# Nanobody recognition of a Bacillaceae phage transcriptional regulator

The target was a phage transcriptional regulator from Bacillaceae, or possibly one domain of it: MEYKCRLRVILAEKEIKHGDFAKQINTSAAAFSSIVNNHTLPSFETTYKISEVLEMDIKEIWVRIRNDL

The starting nanobody, numbered sequentially rather than by an antibody scheme: QVQLVESGGGLVQAGGSLRLSCAASGFIFIFYIMAWFRRAPGKEREFVAAISGFRSRTYYADSVKGRFTISRDHAKNTVSLQMNSLRPEDTAVYYCAALENGRDYVDNEENYKYWGQGTRVTVSA

Co-folded model of the target and the binder:
Amino acid sequence: MEYKCRLRVILAEKEIKHGDFAKQINTSAAAFSSIVNNHTLPSFETTYKISEVLEMDIKEIWVRIRNDL
Amino acid sequence: QVQLVESGGGLVQAGGSLRLSCAASGFIFIFYIMAWFRRAPGKEREFVAAISGFRSRTYYADSVKGRFTISRDHAKNTVSLQMNSLRPEDTAVYYCAALENGRDYVDNEENYKYWGQGTRVTVSA
């Protein structure tokens, strides 16, 4: 995967439970677990919603990993 | 069940100060923009101030900018409005309101999903 998801750190810093956040963004617990563990990238719609709820740009949430290493 | 309960209203002389508080329950506080609106006798309800959930960005109506300060306390699930240099024109019922994060028009009352009962502020000349 070319991107590292920072949601685990972001939610932990704000003491937000993953289940509560998943409900807020209308995502199943299983789908959210896959996103936060870097197994999948969310759909565009889910990405947009996450960005809105966190008031953060997507580049603050998914950090690009160098692909030449 | 969502509840917004305002407090801190009262009678104050012009030039004085008041601090309003709004206790929120029934939703996850950090996911909501919190706002104050007011309605003066015979007038439409108008926007006063708002503060966003995650980043705590603040927004103020021009008429109160520099005099009023909005703040929030995530540990207590409260939003406060510090009102300084009060004028008779600030006399109104002040309402606490809540809107989910992600709305661009924080000053539009139609976007706000939850409302408190209001607290009366009277500023005497």

All structures and binding effects here are computed predictions, not measurements.

## The CDR2 loop and its neighbors

Binding under I30→P + S52→T + F54→R was predicted to be severely impaired. In the starting nanobody, I30 and F54 lay against target K14 and I16, while S52 hydrogen-bonded to target E55. The candidate had no reliable placement on the target. Lost nonpolar packing or a loop constrained by proline could have been responsible, and the starting sequence remained the current lead.

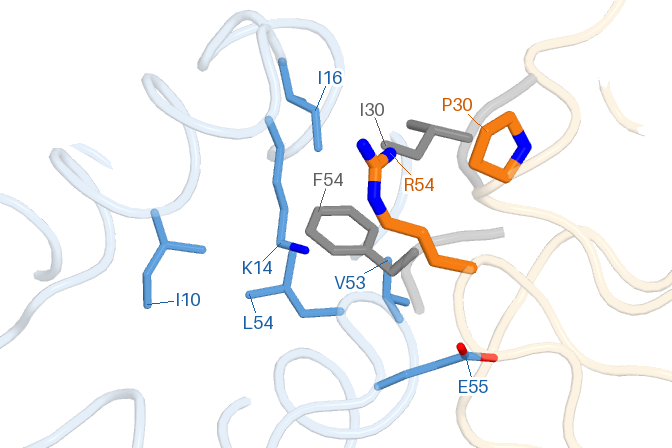
F54→R and I30→P near target K14, I16 and L54, with old side chains in gray, new ones in orange and target residues in blue. In every panel, a dashed line is a polar contact in that particular model; some don't hold up in repeat predictions, and the text doesn't count them.

Swapping in F54→Y left a weaker predicted binder. The nanobody's phenylalanine had rested against target K14, I16, L54 and E55, but the tyrosine's contacts were uncertain. Its hydroxyl may have made an already bulky ring too long for the site.

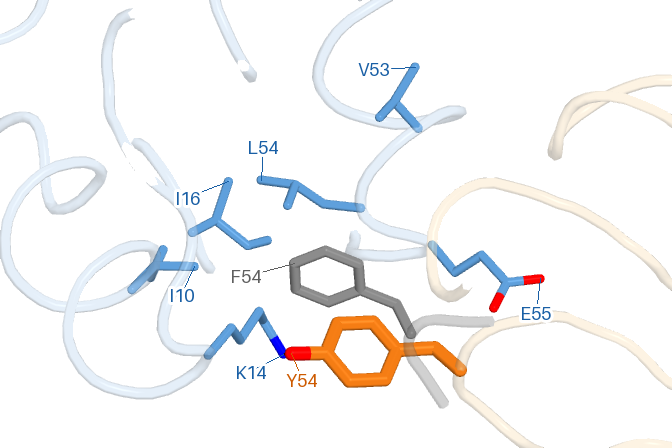
F54→Y near target K14, I16, L54 and E55.

The sequence containing F31→Y + G53→K + N101→H was modeled as binding far more loosely. Binder F31 had covered target I16, F21 and V53, reaching D20 and Q24 as well. The backbone of binder G53 and the amide of N101 had both hydrogen-bonded to target E55. All three replacements added bulk, which suggested crowding, though no dependable pose emerged to show it.

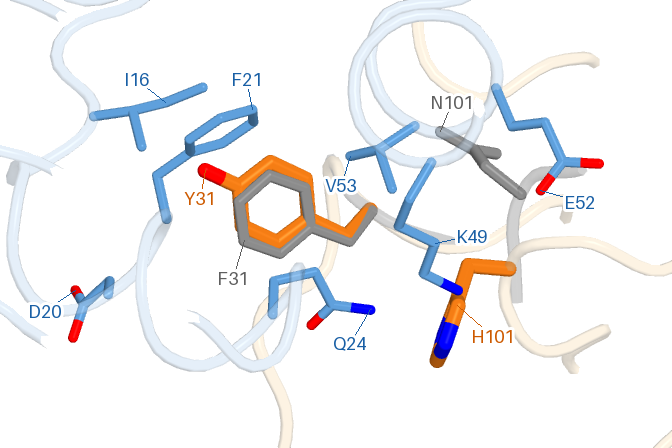
F31→Y and N101→H laid onto the earlier design's pose, near target I16, F21, Q24 and V53.

Against the current lead, S52→Y + R55→F + N101→F was predicted to be much weaker. All three original binder residues had engaged target E55, and R55 had also formed a salt bridge with target E60. The new arrangement was unresolved, but large aromatic rings were probably poor substitutes for the polar groups around these carboxylates.

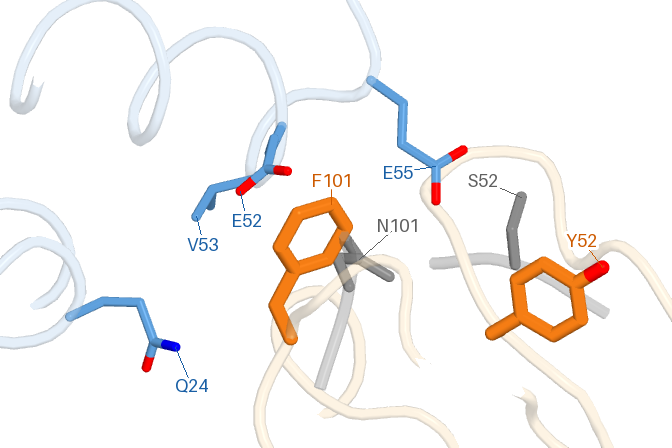
N101→F and S52→Y near target E52, V53 and E55.

Predicted binding under F31→D + F54→N + R55→V was greatly impaired. The changes removed two of the binder's packing rings and its salt bridge to target E60, leaving no well-defined complex. Placing aspartate against a nonpolar patch, close to target D20, seemed costly, though its effect could not be separated from the others.

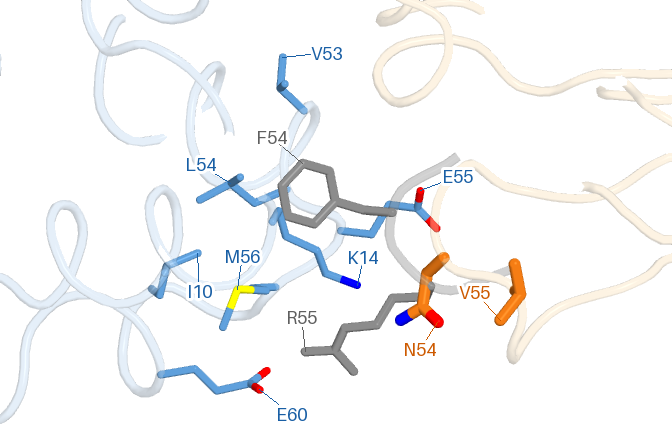
F54→N and R55→V laid onto the earlier design's pose, near target K14, L54, E55 and E60.

Introducing G53→R + R55→H + E100→P made for a weaker predicted binder, with an uncertain orientation. Binder G53 and R55 had held target E55 through their backbones, whereas E100 had only grazed target Q24 and K49. Removing a glycine and adding a proline both restrict backbone shape, so either loop may have been distorted.

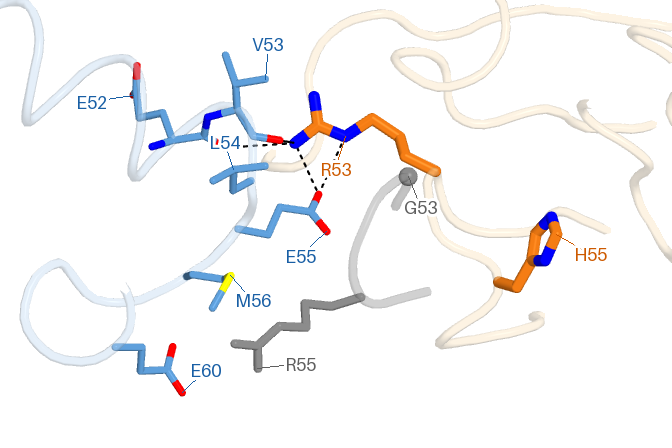
G53→R and R55→H near target E52, E55 and E60.

## The nonpolar patch and its rim

The sequence containing F31→Q + G53→Y + N101→R was expected to bind much more loosely. It replaced the ring covering target I16, F21 and V53 with a polar amide. It also gave up binder N101, which had hydrogen-bonded to target E55 and to the backbone of target V53. Without a trustworthy pose, the loss could not be assigned to any one change.

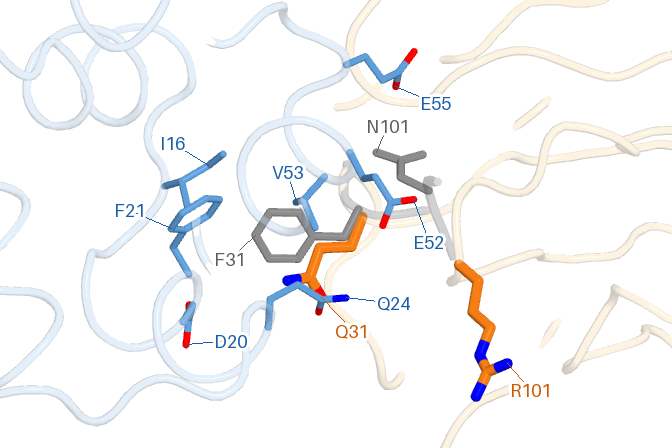
F31→Q and N101→R laid onto the earlier design's pose, near target I16, F21, V53 and E55.

Compared with the current lead, F31→L + S52→T + F54→N was about equivalent in predicted binding. Binder L31 retained the packing against target I16, F21, Q24 and V53, so the patch apparently did not require an aromatic ring. Binder T52 only brushed target E55, while N54 held E55 but no longer covered target K14, I16 or L54. Gains elsewhere, including a salt bridge from binder E100 to target K49, may have compensated. The changes were not kept.

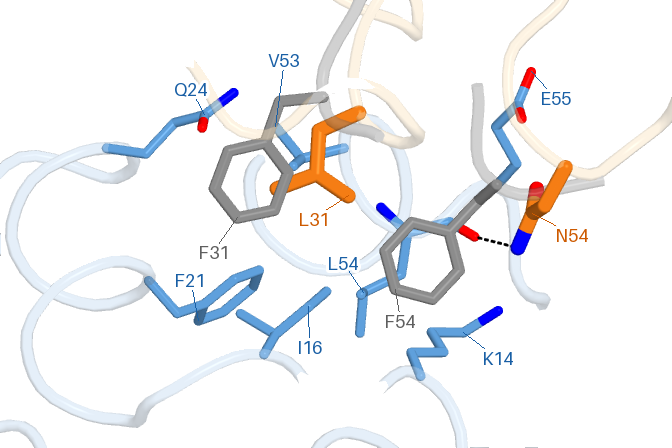
F31→L and F54→N near target I16, F21, V53 and E55.

Binding under S56→E was predicted to be essentially preserved. Neither serine nor glutamate made a lasting contact with the target, which probably explained why the added charge mattered little. The current lead kept its serine.

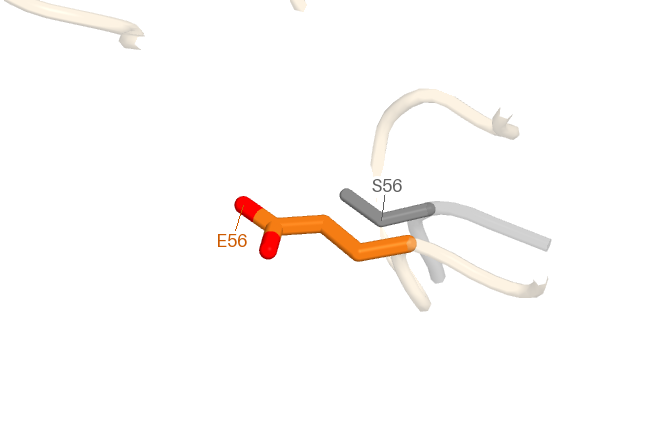
S56→E, with no target residue close enough to be drawn.

Swapping in F31→V weakened the binder in the prediction, and its placement became uncertain. Valine is nonpolar, but it is short and branches next to the backbone. It probably could not reach across target I16, F21 and V53 as phenylalanine and leucine had.

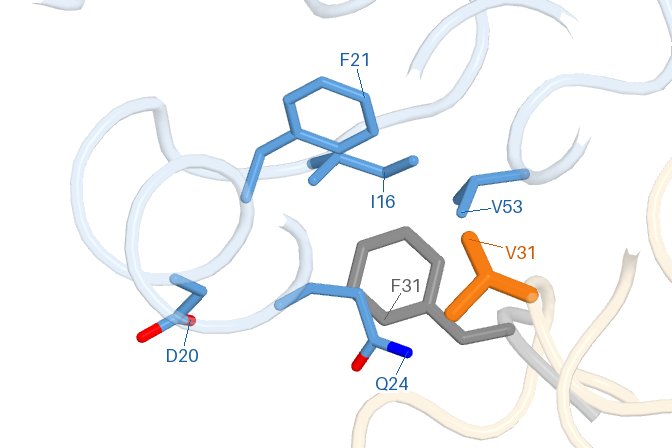
F31→V near target I16, D20, F21, Q24 and V53.

The sequence containing F31→L + F54→N + S56→G bound with roughly unchanged tightness in the model. Binder L31 again covered the nonpolar patch, this time reaching target L54. Binder N54 traded much of the ring's packing for hydrogen bonds to target K14 and the backbone of L54, while G56 made no persistent contact. Elsewhere, binder I28 replaced I30 against target I16, and N101 packed against target E55 instead of hydrogen-bonding to it. The current lead stood.

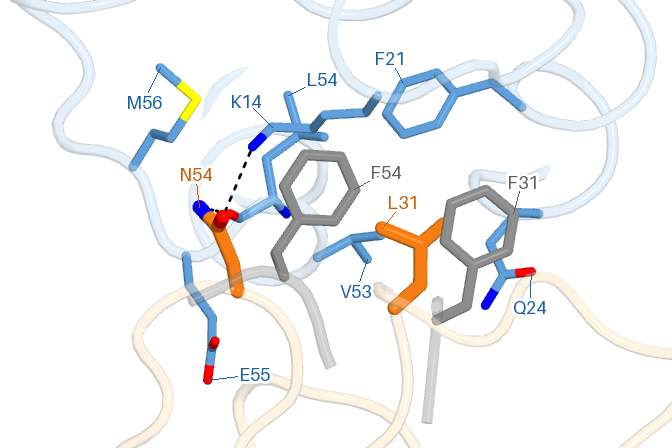
F54→N and F31→L near target K14, F21, V53 and L54.

Against the current lead, F31→L + F54→I + K113→E was predicted to be far stronger. Binder L31 sat against target I16, F21, Q24 and V53. Binder I54 packed against target K14, L54 and E55 and kept the backbone hydrogen bond to E55. Binder Y32 and E100 gained hydrogen bonds to target Q24, and I28 reached target I16, although I30 left target K14 and both G53 and N101 lost hydrogen bonds to target E55.

Two aliphatic side chains may have let the loops seat better than two rings had. Binder position 113 had no stable contact before or after, but an indirect effect of its charge reversal could not be excluded. All three changes passed into the new current lead.

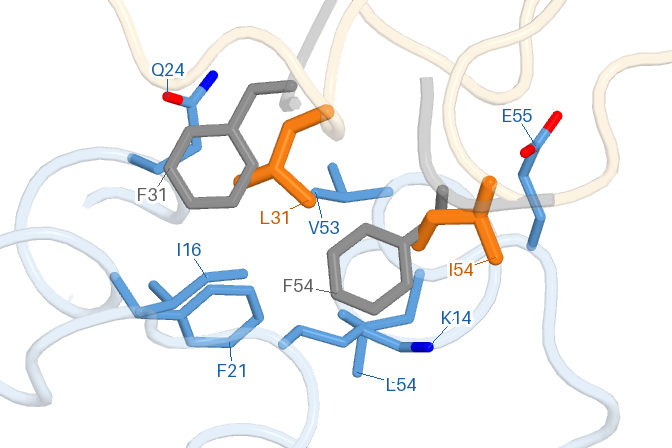
F54→I and F31→L near target K14, I16, F21, V53 and L54.

## CDR1 and CDR3 against the target's helices

Binding under E100→T was predicted to be impaired. In the current lead, binder E100 hydrogen-bonded to target Q24, formed a salt bridge with K49 and lay against V53. The shorter, neutral threonine kept only the bond to Q24, and the contacts of binder I30 with target I16 and binder Y32 with target Q24 also disappeared. Glutamate's reach and charge both appeared useful, and it stayed.

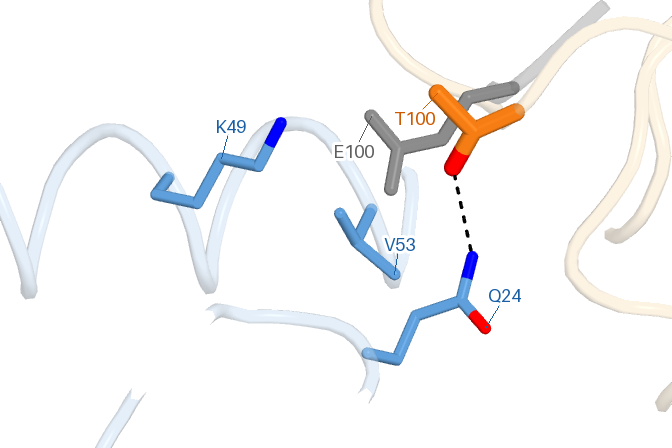
E100→T near target Q24, K49 and V53.

Swapping in I33→T left a stronger predicted binder. Neither residue touched the target consistently, so direct contact did not explain the gain. Binder G53 and N101 recovered their hydrogen bonds to target E55, suggesting that the smaller side chain let neighboring loops settle differently. Binder R103 also came close to the like-charged target K49, a possible cost. The change was carried into the current lead.

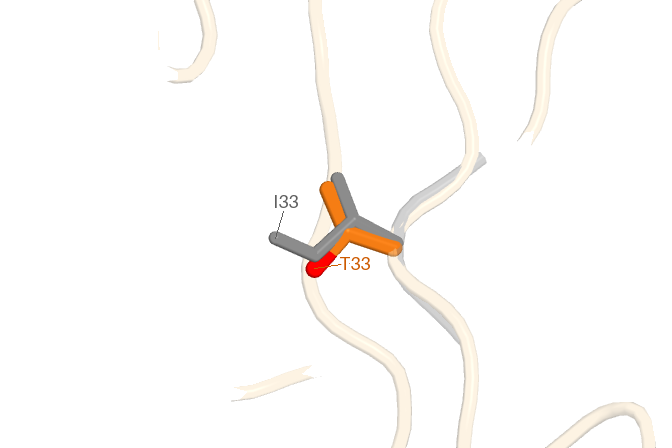
I33→T, with no target residue close enough to be drawn.

The sequence containing L31→S was predicted to bind far more loosely. Leucine had spanned target I16, F21, Q24 and V53, whereas the serine candidate found no convincing pose. A small polar side chain presumably left that patch uncovered, and so large a loss from one change marked binder position 31 as a likely anchor.

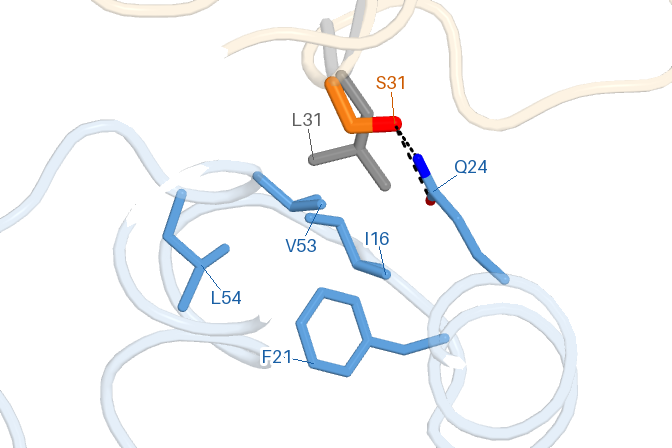
L31→S near target I16, F21, Q24 and V53.

Relative to the current lead, G102→R was computed to be weaker. Both residues only skimmed target E52, and the arginine formed no salt bridge with it. Binder R103 no longer sat near target K49, which should if anything have helped. The contacts did not explain the loss, though the loop may have depended on glycine's flexibility.

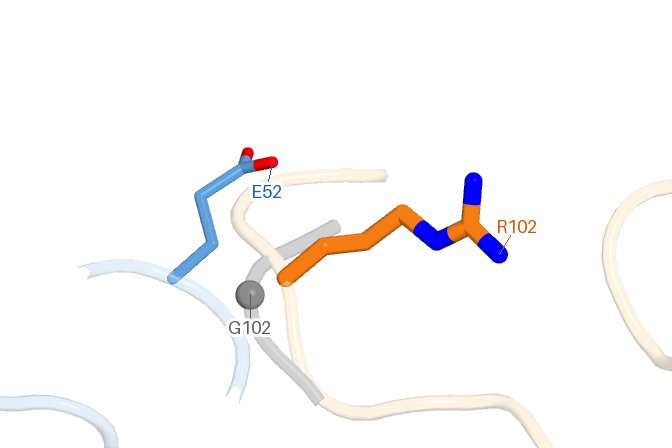
G102→R near target E52.

Modeled binding under I30→V + L31→I + G102→L was sharply impaired, and the new contacts could not be established. The changes shortened the binder residue resting on target I16, moved the anchor's branch point toward the backbone and replaced the CDR3 glycine. Earlier losses with F31→V and G102→R made the latter two plausible causes, but none was isolated here.

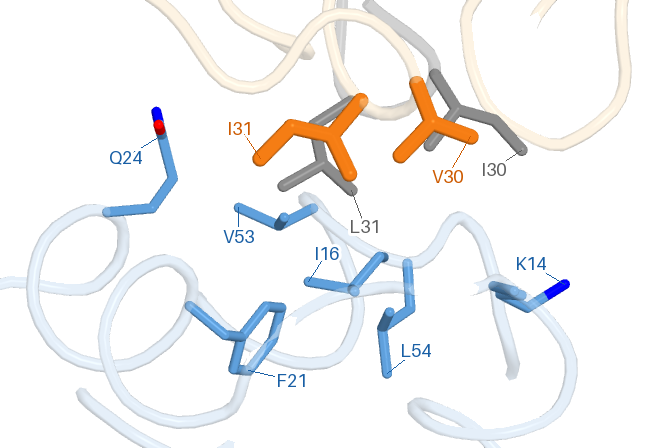
L31→I and I30→V near target K14, I16, F21 and V53.

## The hydrogen bonds at target Q24 and E55

Introducing Y32→F + S52→R + R55→S gave a much weaker predicted binder with no settled pose. Phenylalanine lacked the hydroxyl with which binder Y32 had bonded to target Q24. At target E55, a long arginine replaced the compact donor S52, while serine offered less packing surface than binder R55. Any of these could have contributed.

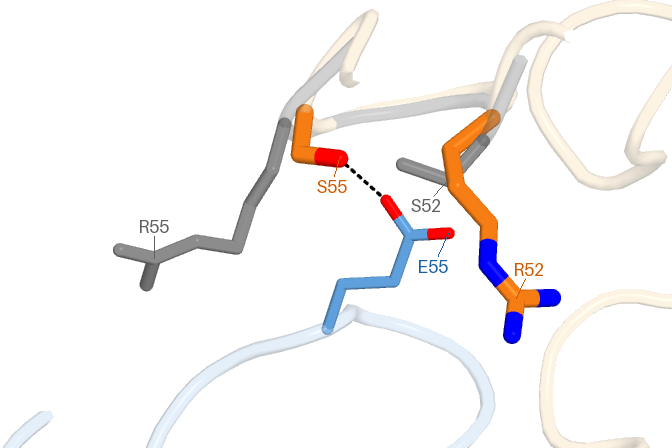
R55→S and S52→R near target E55.

The sequence containing N101→K was expected to bind far more loosely. Binder N101 had packed against target V53 and E55 while hydrogen-bonding to E55 and the V53 backbone. Although lysine could in principle pair with glutamate, the candidate could not be placed reliably. The geometry of the short amide apparently mattered more than a complementary charge.

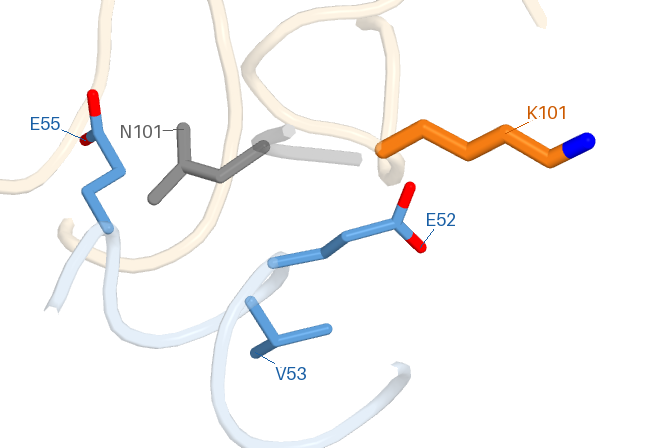
N101→K laid onto the earlier design's pose, near target E52, V53 and E55.

## The interface as a whole

The best design carried F31→L + I33→T + F54→I + K113→E. It was predicted to bind far better than the starting nanobody, with moderate confidence in the modeled interface.

Its sequence was: QVQLVESGGGLVQAGGSLRLSCAASGFIFILYTMAWFRRAPGKEREFVAAISGIRSRTYYADSVKGRFTISRDHAKNTVSLQMNSLRPEDTAVYYCAALENGRDYVDNEENYEYWGQGTRVTVSA

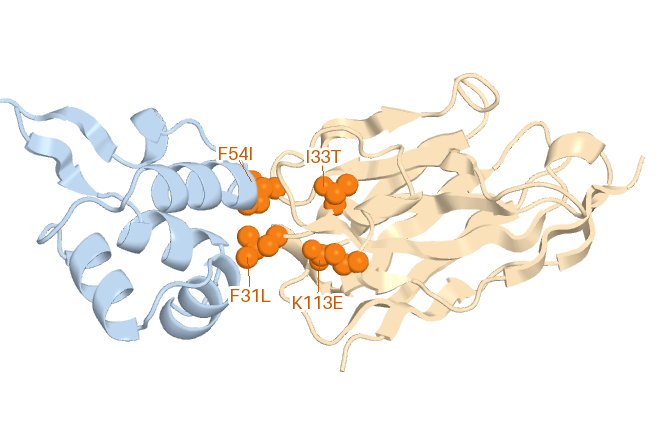
The whole final complex, with the target in pale blue, the binder in pale orange and side chains that differ from the start as orange spheres.

The predictions favored a nonpolar anchor surrounded by well-placed polar groups. Leucine at binder position 31 covered target I16, F21 and V53, supported by binder I28 and I30, while isoleucine at binder position 54 lay against target K14, L54 and E55. The benefit of that pair was seen only together with K113→E. Around it, binder S52, N101 and the backbone of positions 53 to 55 held target E55, binder Y32 and E100 bonded to target Q24, and E100 also paired with target K49. Threonine at binder position 33 seemed to help indirectly.

The predictions disfavored short or polar side chains at binder position 31, tyrosine at 54, threonine at 100, lysine at 101 and large replacements for G102. Bulky residues at binder positions 52 and 53 also fared poorly, though they were tried only alongside other changes. Near this target's glutamates, the models favored keeping compact hydrogen-bond donors over adding long, positively charged side chains.